# Designing a minibinder against a cytochrome C biogenesis protein

The target is a cytochrome C biogenesis protein from Comamonadaceae, possibly a single domain of it.

Target sequence: MAEQIDAQALNMVTTTVASAADARRLAQAIVQARLAACVQVEVITSHYHWQGALQEGQEWRLVCKTLPRATGALLALLESLHPYTVPQLVVQTLQATPAYVRWVDGEVTTGDGVAHAAGGG

Starting binder sequence: NNSGLSERERRLYERFLVVAREMKKQGVLADLSDEEIEEVARKLARSRYAGDVLRRLRRNFLGQ

Modelled complex:
Amino acid sequence: MAEQIDAQALNMVTTTVASAADARRLAQAIVQARLAACVQVEVITSHYHWQGALQEGQEWRLVCKTLPRATGALLALLESLHPYTVPQLVVQTLQATPAYVRWVDGEVTTGDGVAHAAGGG
Amino acid sequence: NNSGLSERERRLYERFLVVAREMKKQGVLADLSDEEIEEVARKLARSRYAGDVLRRLRRNFLGQ
Repeated sequence: MAEQIDAQALNMVTTTVASAADARRLAQAIVQARLAACVQVEVITSHYHWQGALQEGQEWRLVCKTLPRATGALLALLESLHPYTVPQLVVQTLQATPAYVRWVDGEVTTGDGVAHAAGGG
Repeated sequence: NNSGLSERERRLYERFLVVAREMKKQGVLADLSDEEIEEVARKLARSRYAGDVLRRLRRNFLGQ
């Protein structure tokens, strides 16, 4: 009987803000609330039209690693804290290695949770 | 203000306000004013995910 390694779903939620202070506030709130295992912050350049003119500006992108079951709560927290009226909130469902998903699950699930058994049957 | 909240949302708002103030006390939302904290609590109370968010925030910031 062939051994099978199961991939598990991981959600990546991205958003952008206009300042480092906003990015820090959101990232710390998300991680401390255990709604994502990790929030990566990166400086980006955005190009967009505003008031009929092409703009170029610096923004801070947050990349959150979480689970599908926590994504709704994460989006709600982001919307409540986000400085834009209509924020960019993009969700991608990804497959990841079992060890990485298990780590994410331990950080996002309950504080008294037991790590999920990989490949249990 | 709370004038636009249903009874359920008002009860959720009060619970979210407690946790948001605790988050600020612990340094997480330290740069938000008291008024901004109140607005965060109102937005959370109106969220369709309010129950799940409240449970998670209470566990992580109030130990409940």

All structures here are predictions, and every effect on binding is computed from them rather than measured.

## The binder's helices and the loops between them

Step 1 makes K43->R + L57->A. In the starting binder, K43 of helix 2 rests against target S80, and L57 of helix 3 against target A33. The variant is a poorer predicted binder. R43 still meets S80 and binder D52 picks up target A73, but A57 has no consistent contact. Losing the leucine's nonpolar bulk is a plausible cause, though the paired changes cannot be separated. The starting sequence remains the working design.

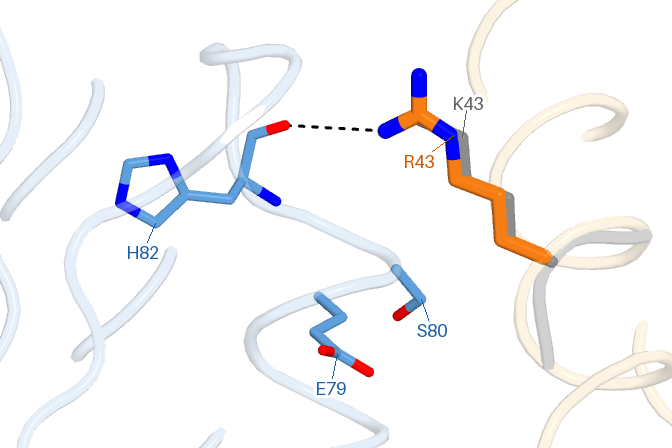
K43->R beside target E79, S80 and H82, with the old side chain gray, the new one orange and the target's residues blue. Only one of the repeated predictions is pictured each time, with dashes for its possible hydrogen bonds; a bond that most other predictions lack is treated as absent in the text.

Step 2, L32->K, replaces a loop leucine that lies against target R25. It ranks lower and is dropped. K32 only grazes target L81, binder L29 loses target R25, and binder D31 sits near the like-charged target D22. Leucine can cover the nonpolar stem of an arginine, whereas lysine probably brings an unwelcome positive charge.

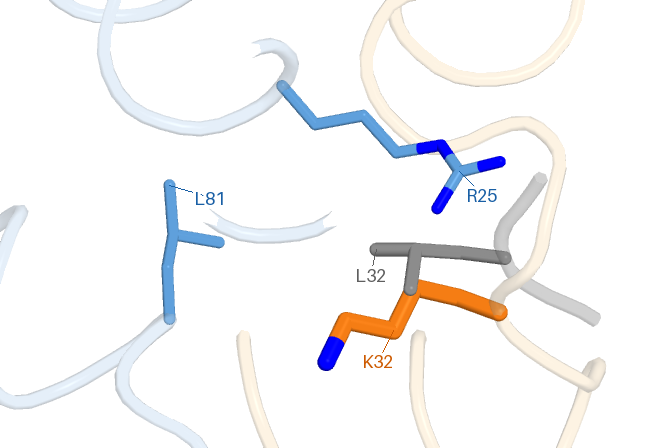
L32->K with target R25 and L81.

Step 3 combines L32->I + K43->A, altering the residues that touch target R25 and S80, respectively. The pair is computed to be unfavorable and is set aside. A43 keeps S80 and binder L44 gains target A76, but I32 scarcely reaches target R25 or L81, and the salt bridge from binder D31 to R25 disappears. The loop may need leucine's shape as well as its nonpolar character, although A43 could share the cost.

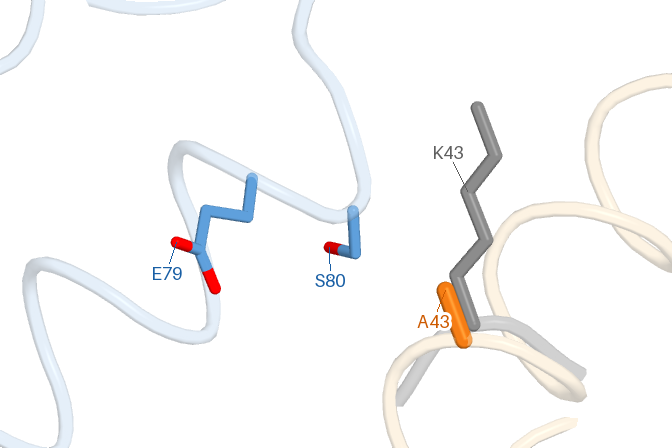
K43->A with target E79 and S80.

In step 4, M23->Q + Y49->L changes a helix 1 methionine that brushes target A29 and a loop tyrosine lying on target G72. The result ranks far lower and is discarded. No reliable complex emerges, so new contacts cannot be read. A polar residue at 23 might disturb the binder's own packing, or leucine might poorly replace the flat ring.

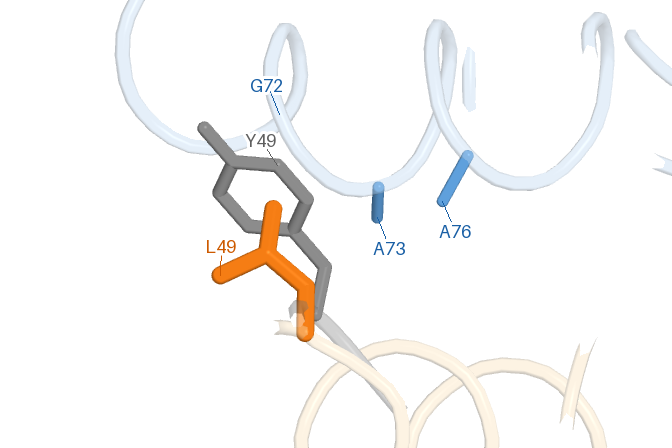
Y49->L with target G72, A73 and A76.

## Helix 2 and the loops at either end

Step 5, L44->A, shortens a helix 2 side chain that presses on target S80. This is a poorer predicted binder, so leucine stays. A44 hardly reaches S80, suggesting that a methyl group leaves useful space unfilled.

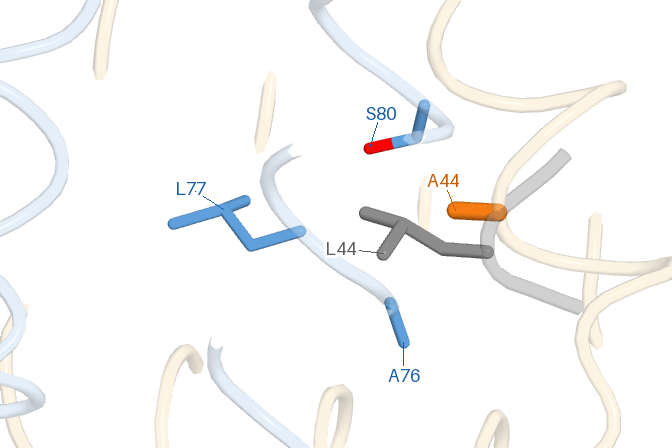
L44->A with target A76, L77 and S80.

Step 6 introduces L32->N + L44->R in place of the leucines on target R25 and S80. The pair is computed to be strongly unfavorable and is rejected. The prediction settles on no dependable binding arrangement. Both changes put polar groups where nonpolar ones pack, and either could be responsible.

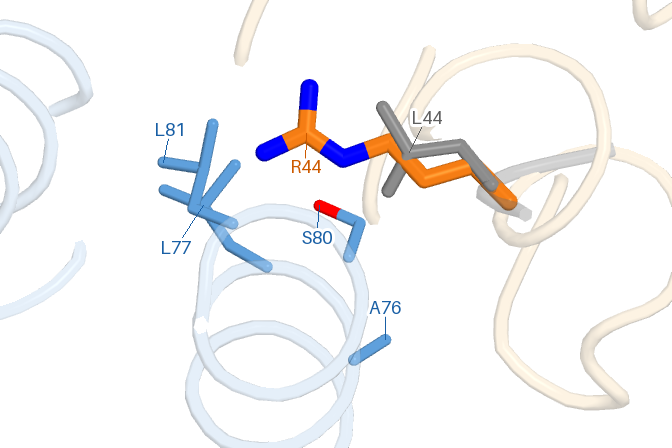
L44->R, with the variant laid onto the earlier design's pose, beside target A76, L77, S80 and L81.

Step 7 is S47->I, at a loop serine in light contact with target A76. It ranks far lower, and serine is retained. I47 does pack against A76, but binder N60 loses both its packing on target A33 and its hydrogen bond to that residue's backbone. The added bulk may shift the binder, gaining a local contact at the expense of a distant one.

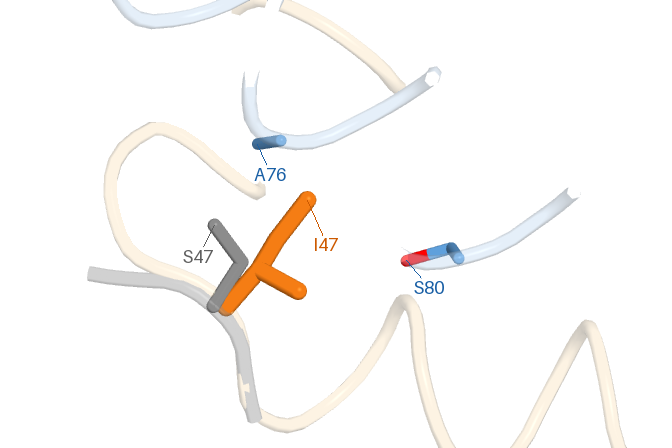
S47->I with target A76 and S80.

## Helix 3 and the target's loops and helices

Step 8, R59->K, alters the binder's salt bridge partner for target D112. Predicted binding is essentially unchanged, and the working design keeps arginine. K59 merely skims target T109, so the salt bridge appears to contribute little.

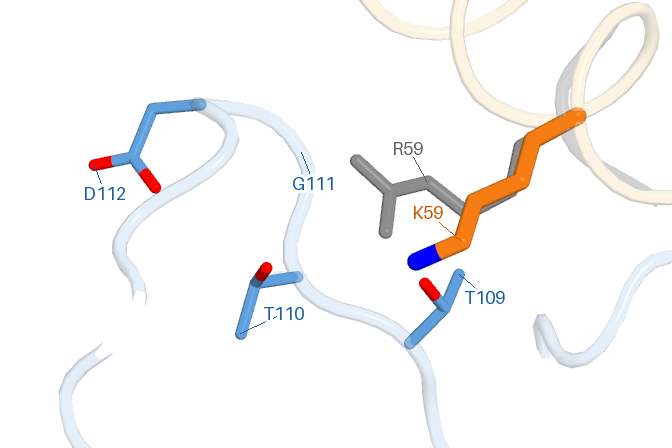
R59->K with target T109, T110, G111 and D112.

Step 9 reverses a charge with D52->R, where the aspartate lightly touches target R69 and A73. The change is computed to be unfavorable and is not kept. R52 makes the same faint contacts, which do not explain the result, though repulsion from R69 is possible.

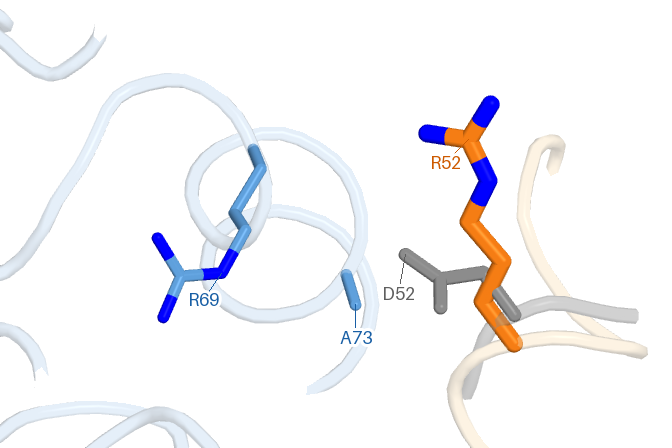
D52->R with target R69 and A73.

Step 10, L57->G, removes the side chain resting on target A33. The variant is a much poorer predicted binder and is abandoned. It yields no trustworthy complex. Like alanine in step 1, glycine gives up nonpolar packing, and its flexibility may also destabilize helix 3.

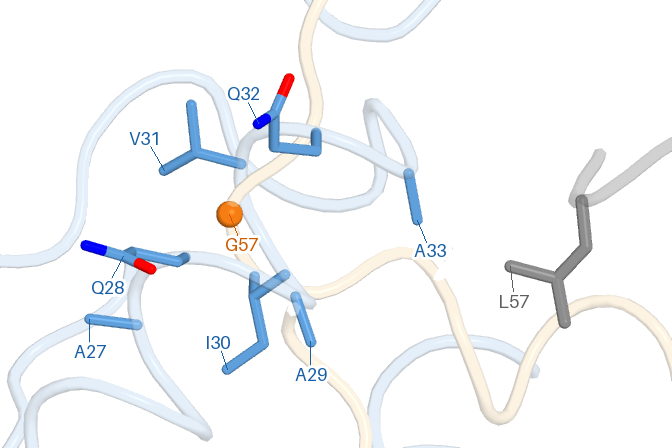
L57->G, with the variant laid onto the earlier design's pose, beside target residues A27 through A33.

## Around target S80 and L35

Step 11 makes V40->A in helix 2, where valine contacts target S80 and L81. It ranks higher and becomes the working design. A40 retains only S80, while binder D52 now packs on target A73. Alanine favors a helix more than valine does, and its smaller size may let the binder settle more comfortably.

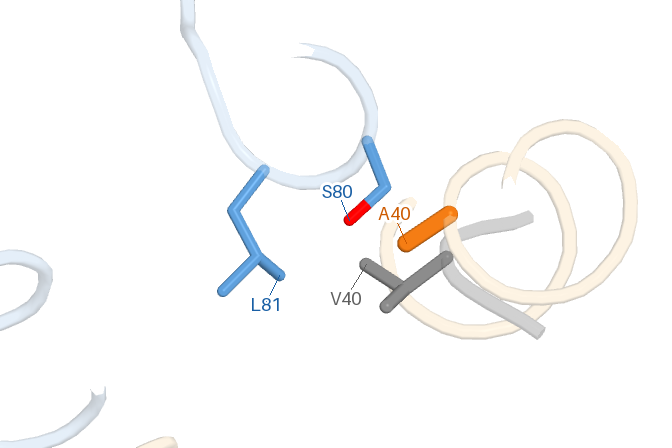
V40->A with target S80 and L81.

Step 12 adds K25->R + R56->A. Binder K25, in helix 1, has no persistent target contact. Binder R56 packs on target L35, A70 and T110 and donates a hydrogen bond to the backbone of target T109. The variant is a better predicted binder, and both changes enter the working design. The binder's new R25 also stays clear of the target, A56 keeps only L35, and binder D52 loses target A73. A compact side chain may suit nonpolar L35 better than a long, charged one, but neither change is tested alone.

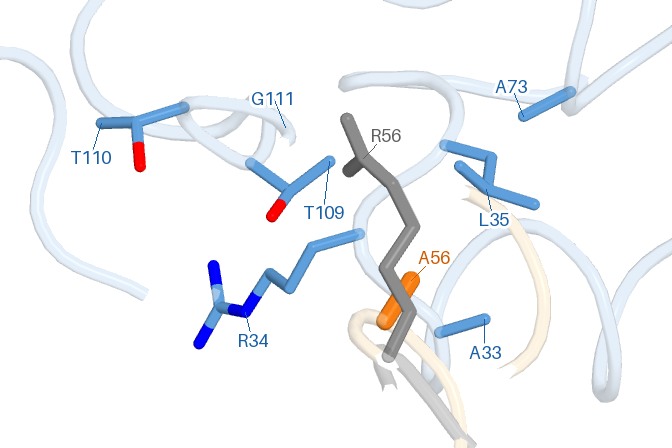
R56->A with target A33, R34, L35, A73, T109, T110 and G111.

## The loop before helix 3 and the helix itself

Step 13, Y49->I, replaces the ring that now covers target G72 and A73. It is computed to be strongly unfavorable, so tyrosine stays. I49 touches G72 and target A76 instead. Binder V53 gains target L77, but binder L44 loses both A76 and L77. A flat ring probably fits the shallow glycine and alanine surface in a way a branched side chain cannot.

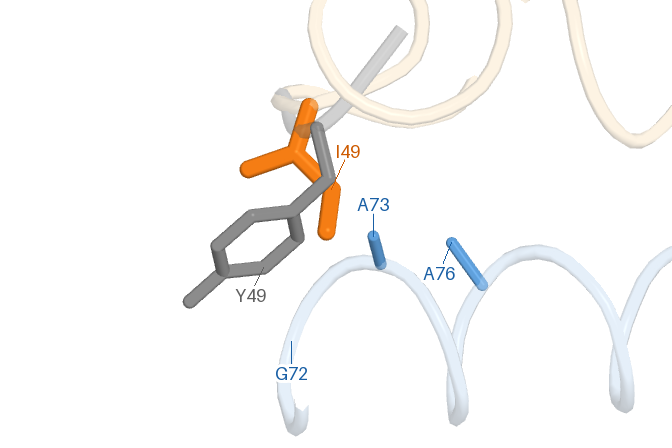
Y49->I with target G72, A73 and A76.

Step 14 pairs Y49->Q + N60->S. The tyrosine lies on target G72 and A73, while N60 packs on target A33 and R34 and hydrogen bonds to the A33 backbone. This variant ranks lower and is not adopted. Q49 trades A73 for target A76, and S60 bonds to the backbone of target Q32. Binder L29, A40 and L44 lose target L81, S80 and A76, respectively. Either change might underlie this widespread loosening.

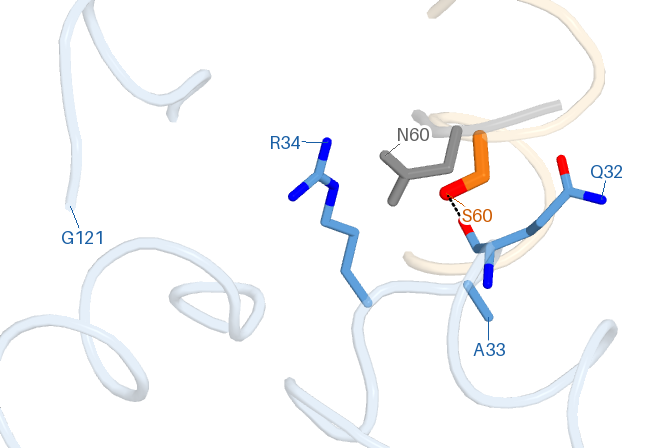
N60->S with target Q32, A33, R34 and G121.

Step 15, R55->G, removes a helix 3 arginine that only brushes target G111 and D112. The variant ranks about level with the working design, which stands. G55 makes no lasting contact, suggesting that this side chain adds little to the interface.

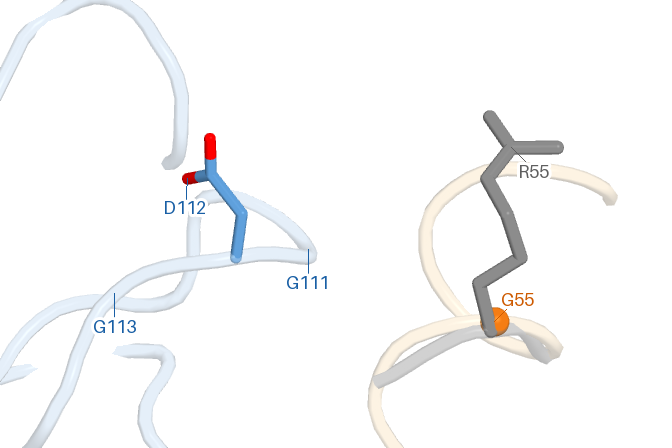
R55->G with target G111, D112 and G113.

Step 16 is F61->K, at the ring lying against target Q32 and A33. The outcome is a far poorer predicted binder, and phenylalanine is kept. K61 finds no stable partner, and binder L44 loses target L77. A flexible, charged chain evidently cannot supply the ring's broad packing surface.

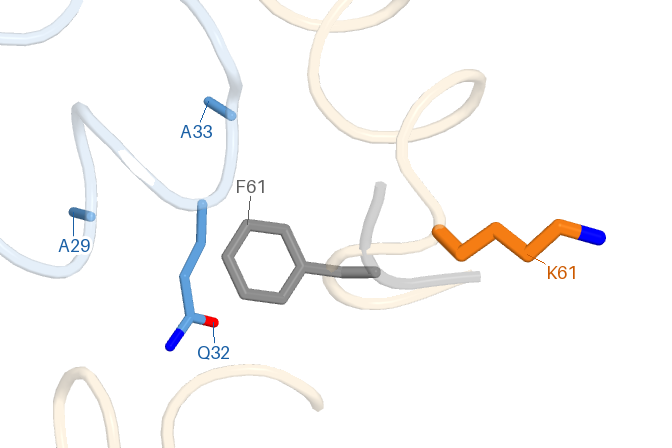
F61->K with target A29, Q32 and A33.

## Helix 2 against target A76 to H82

Step 17 makes L44->Y + Y49->L. The leucine sits on target A76, L77 and S80, and the tyrosine on target G72 and A73. The combination ranks far lower and is dropped. Y44 only skims S80, L49 moves to target L75 and A76, and binder A40 loses S80. Binder K43 gains a hydrogen bond to the backbone of target H82, while binder V53 and L57 gain A76 and L77, respectively. The binder seems to slide into a less suitable position, with either change a possible cause.

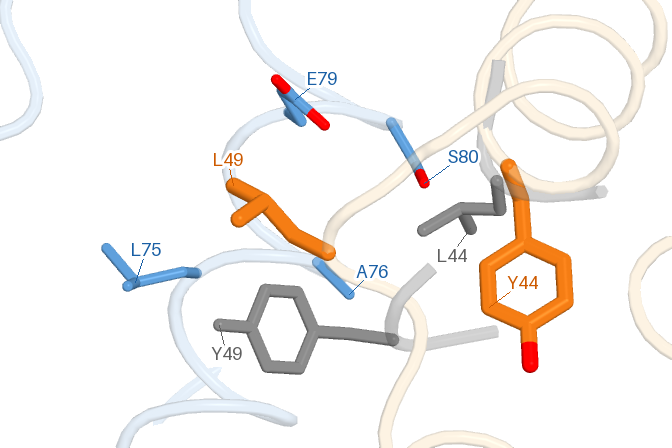
L44->Y + Y49->L, with the old binder laid onto the new pose, beside target L75, A76, E79 and S80.

Step 18, K43->R + L44->Y, alters the lysine on target S80 and the leucine on target A76, L77 and S80. It is computed to be strongly unfavorable, leaving the working design in place. R43 keeps S80 and bonds to the backbone of target H82, but Y44 again hardly meets S80. Binder V53 gains L77, while binder Y49 loses target A73 and binder N60 loses target R34. Tyrosine may be too large for position 44, although it is never tested alone.

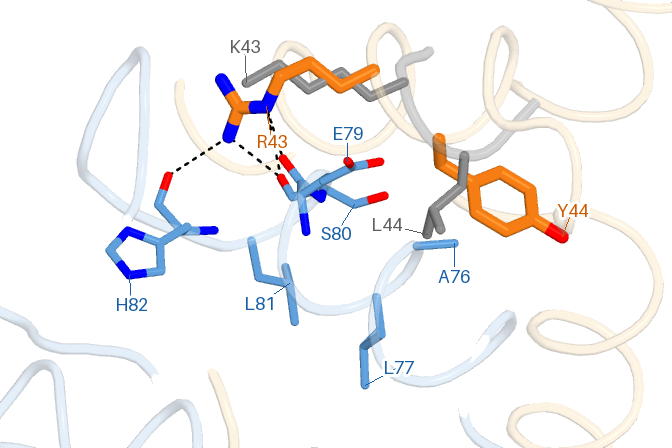
K43->R + L44->Y with target A76, L77, E79, S80, L81 and H82.

## What the target wants from a binder

The best design comes from step 12 and carries K25->R + V40->A + R56->A. It is a far better predicted binder than the starting sequence, and its interface is modelled with confidence.

Final binder sequence: NNSGLSERERRLYERFLVVAREMKRQGVLADLSDEEIEEAARKLARSRYAGDVLRALRRNFLGQ

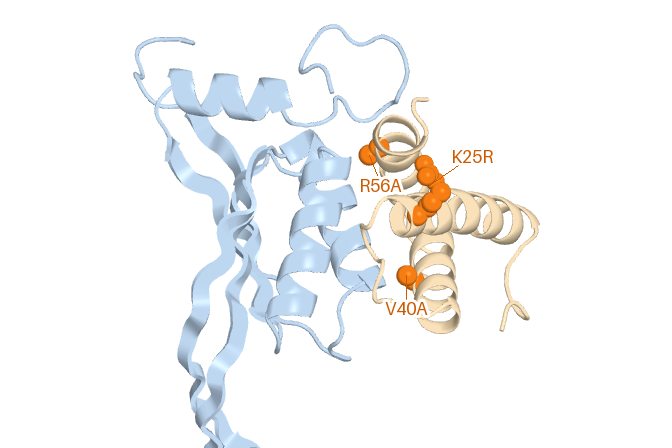
The whole final complex, with the target pale blue, the binder pale orange and the side chains that differ from the start as orange spheres.

The predictions favor closely fitted nonpolar packing on the target's helices. Binder position 44 suits leucine, against target A76, L77 and S80. Aromatic rings suit binder Y49, over target G72 and A73, and binder F61, over target Q32 and A33. Binder positions 32 and 57 also prefer leucine to the replacements tried.

Polar contacts supplement this packing. Binder D31 pairs with target R25, and binder N60 bonds to the backbone of target A33. Binder R59 finishes with hydrogen bonds to target T109 and G113, although positions 55 and 59 each tolerate the substitution tested.

Alanine is favored at binder position 40, facing target S80, and perhaps at 56, facing target L35. The predictions argue against shrinking binder L44 or L57, replacing either ring, enlarging binder S47 to isoleucine, or placing positive charge at binder position 32, 52 or 61. A new contact appears worthwhile only if the rest of the interface stays seated.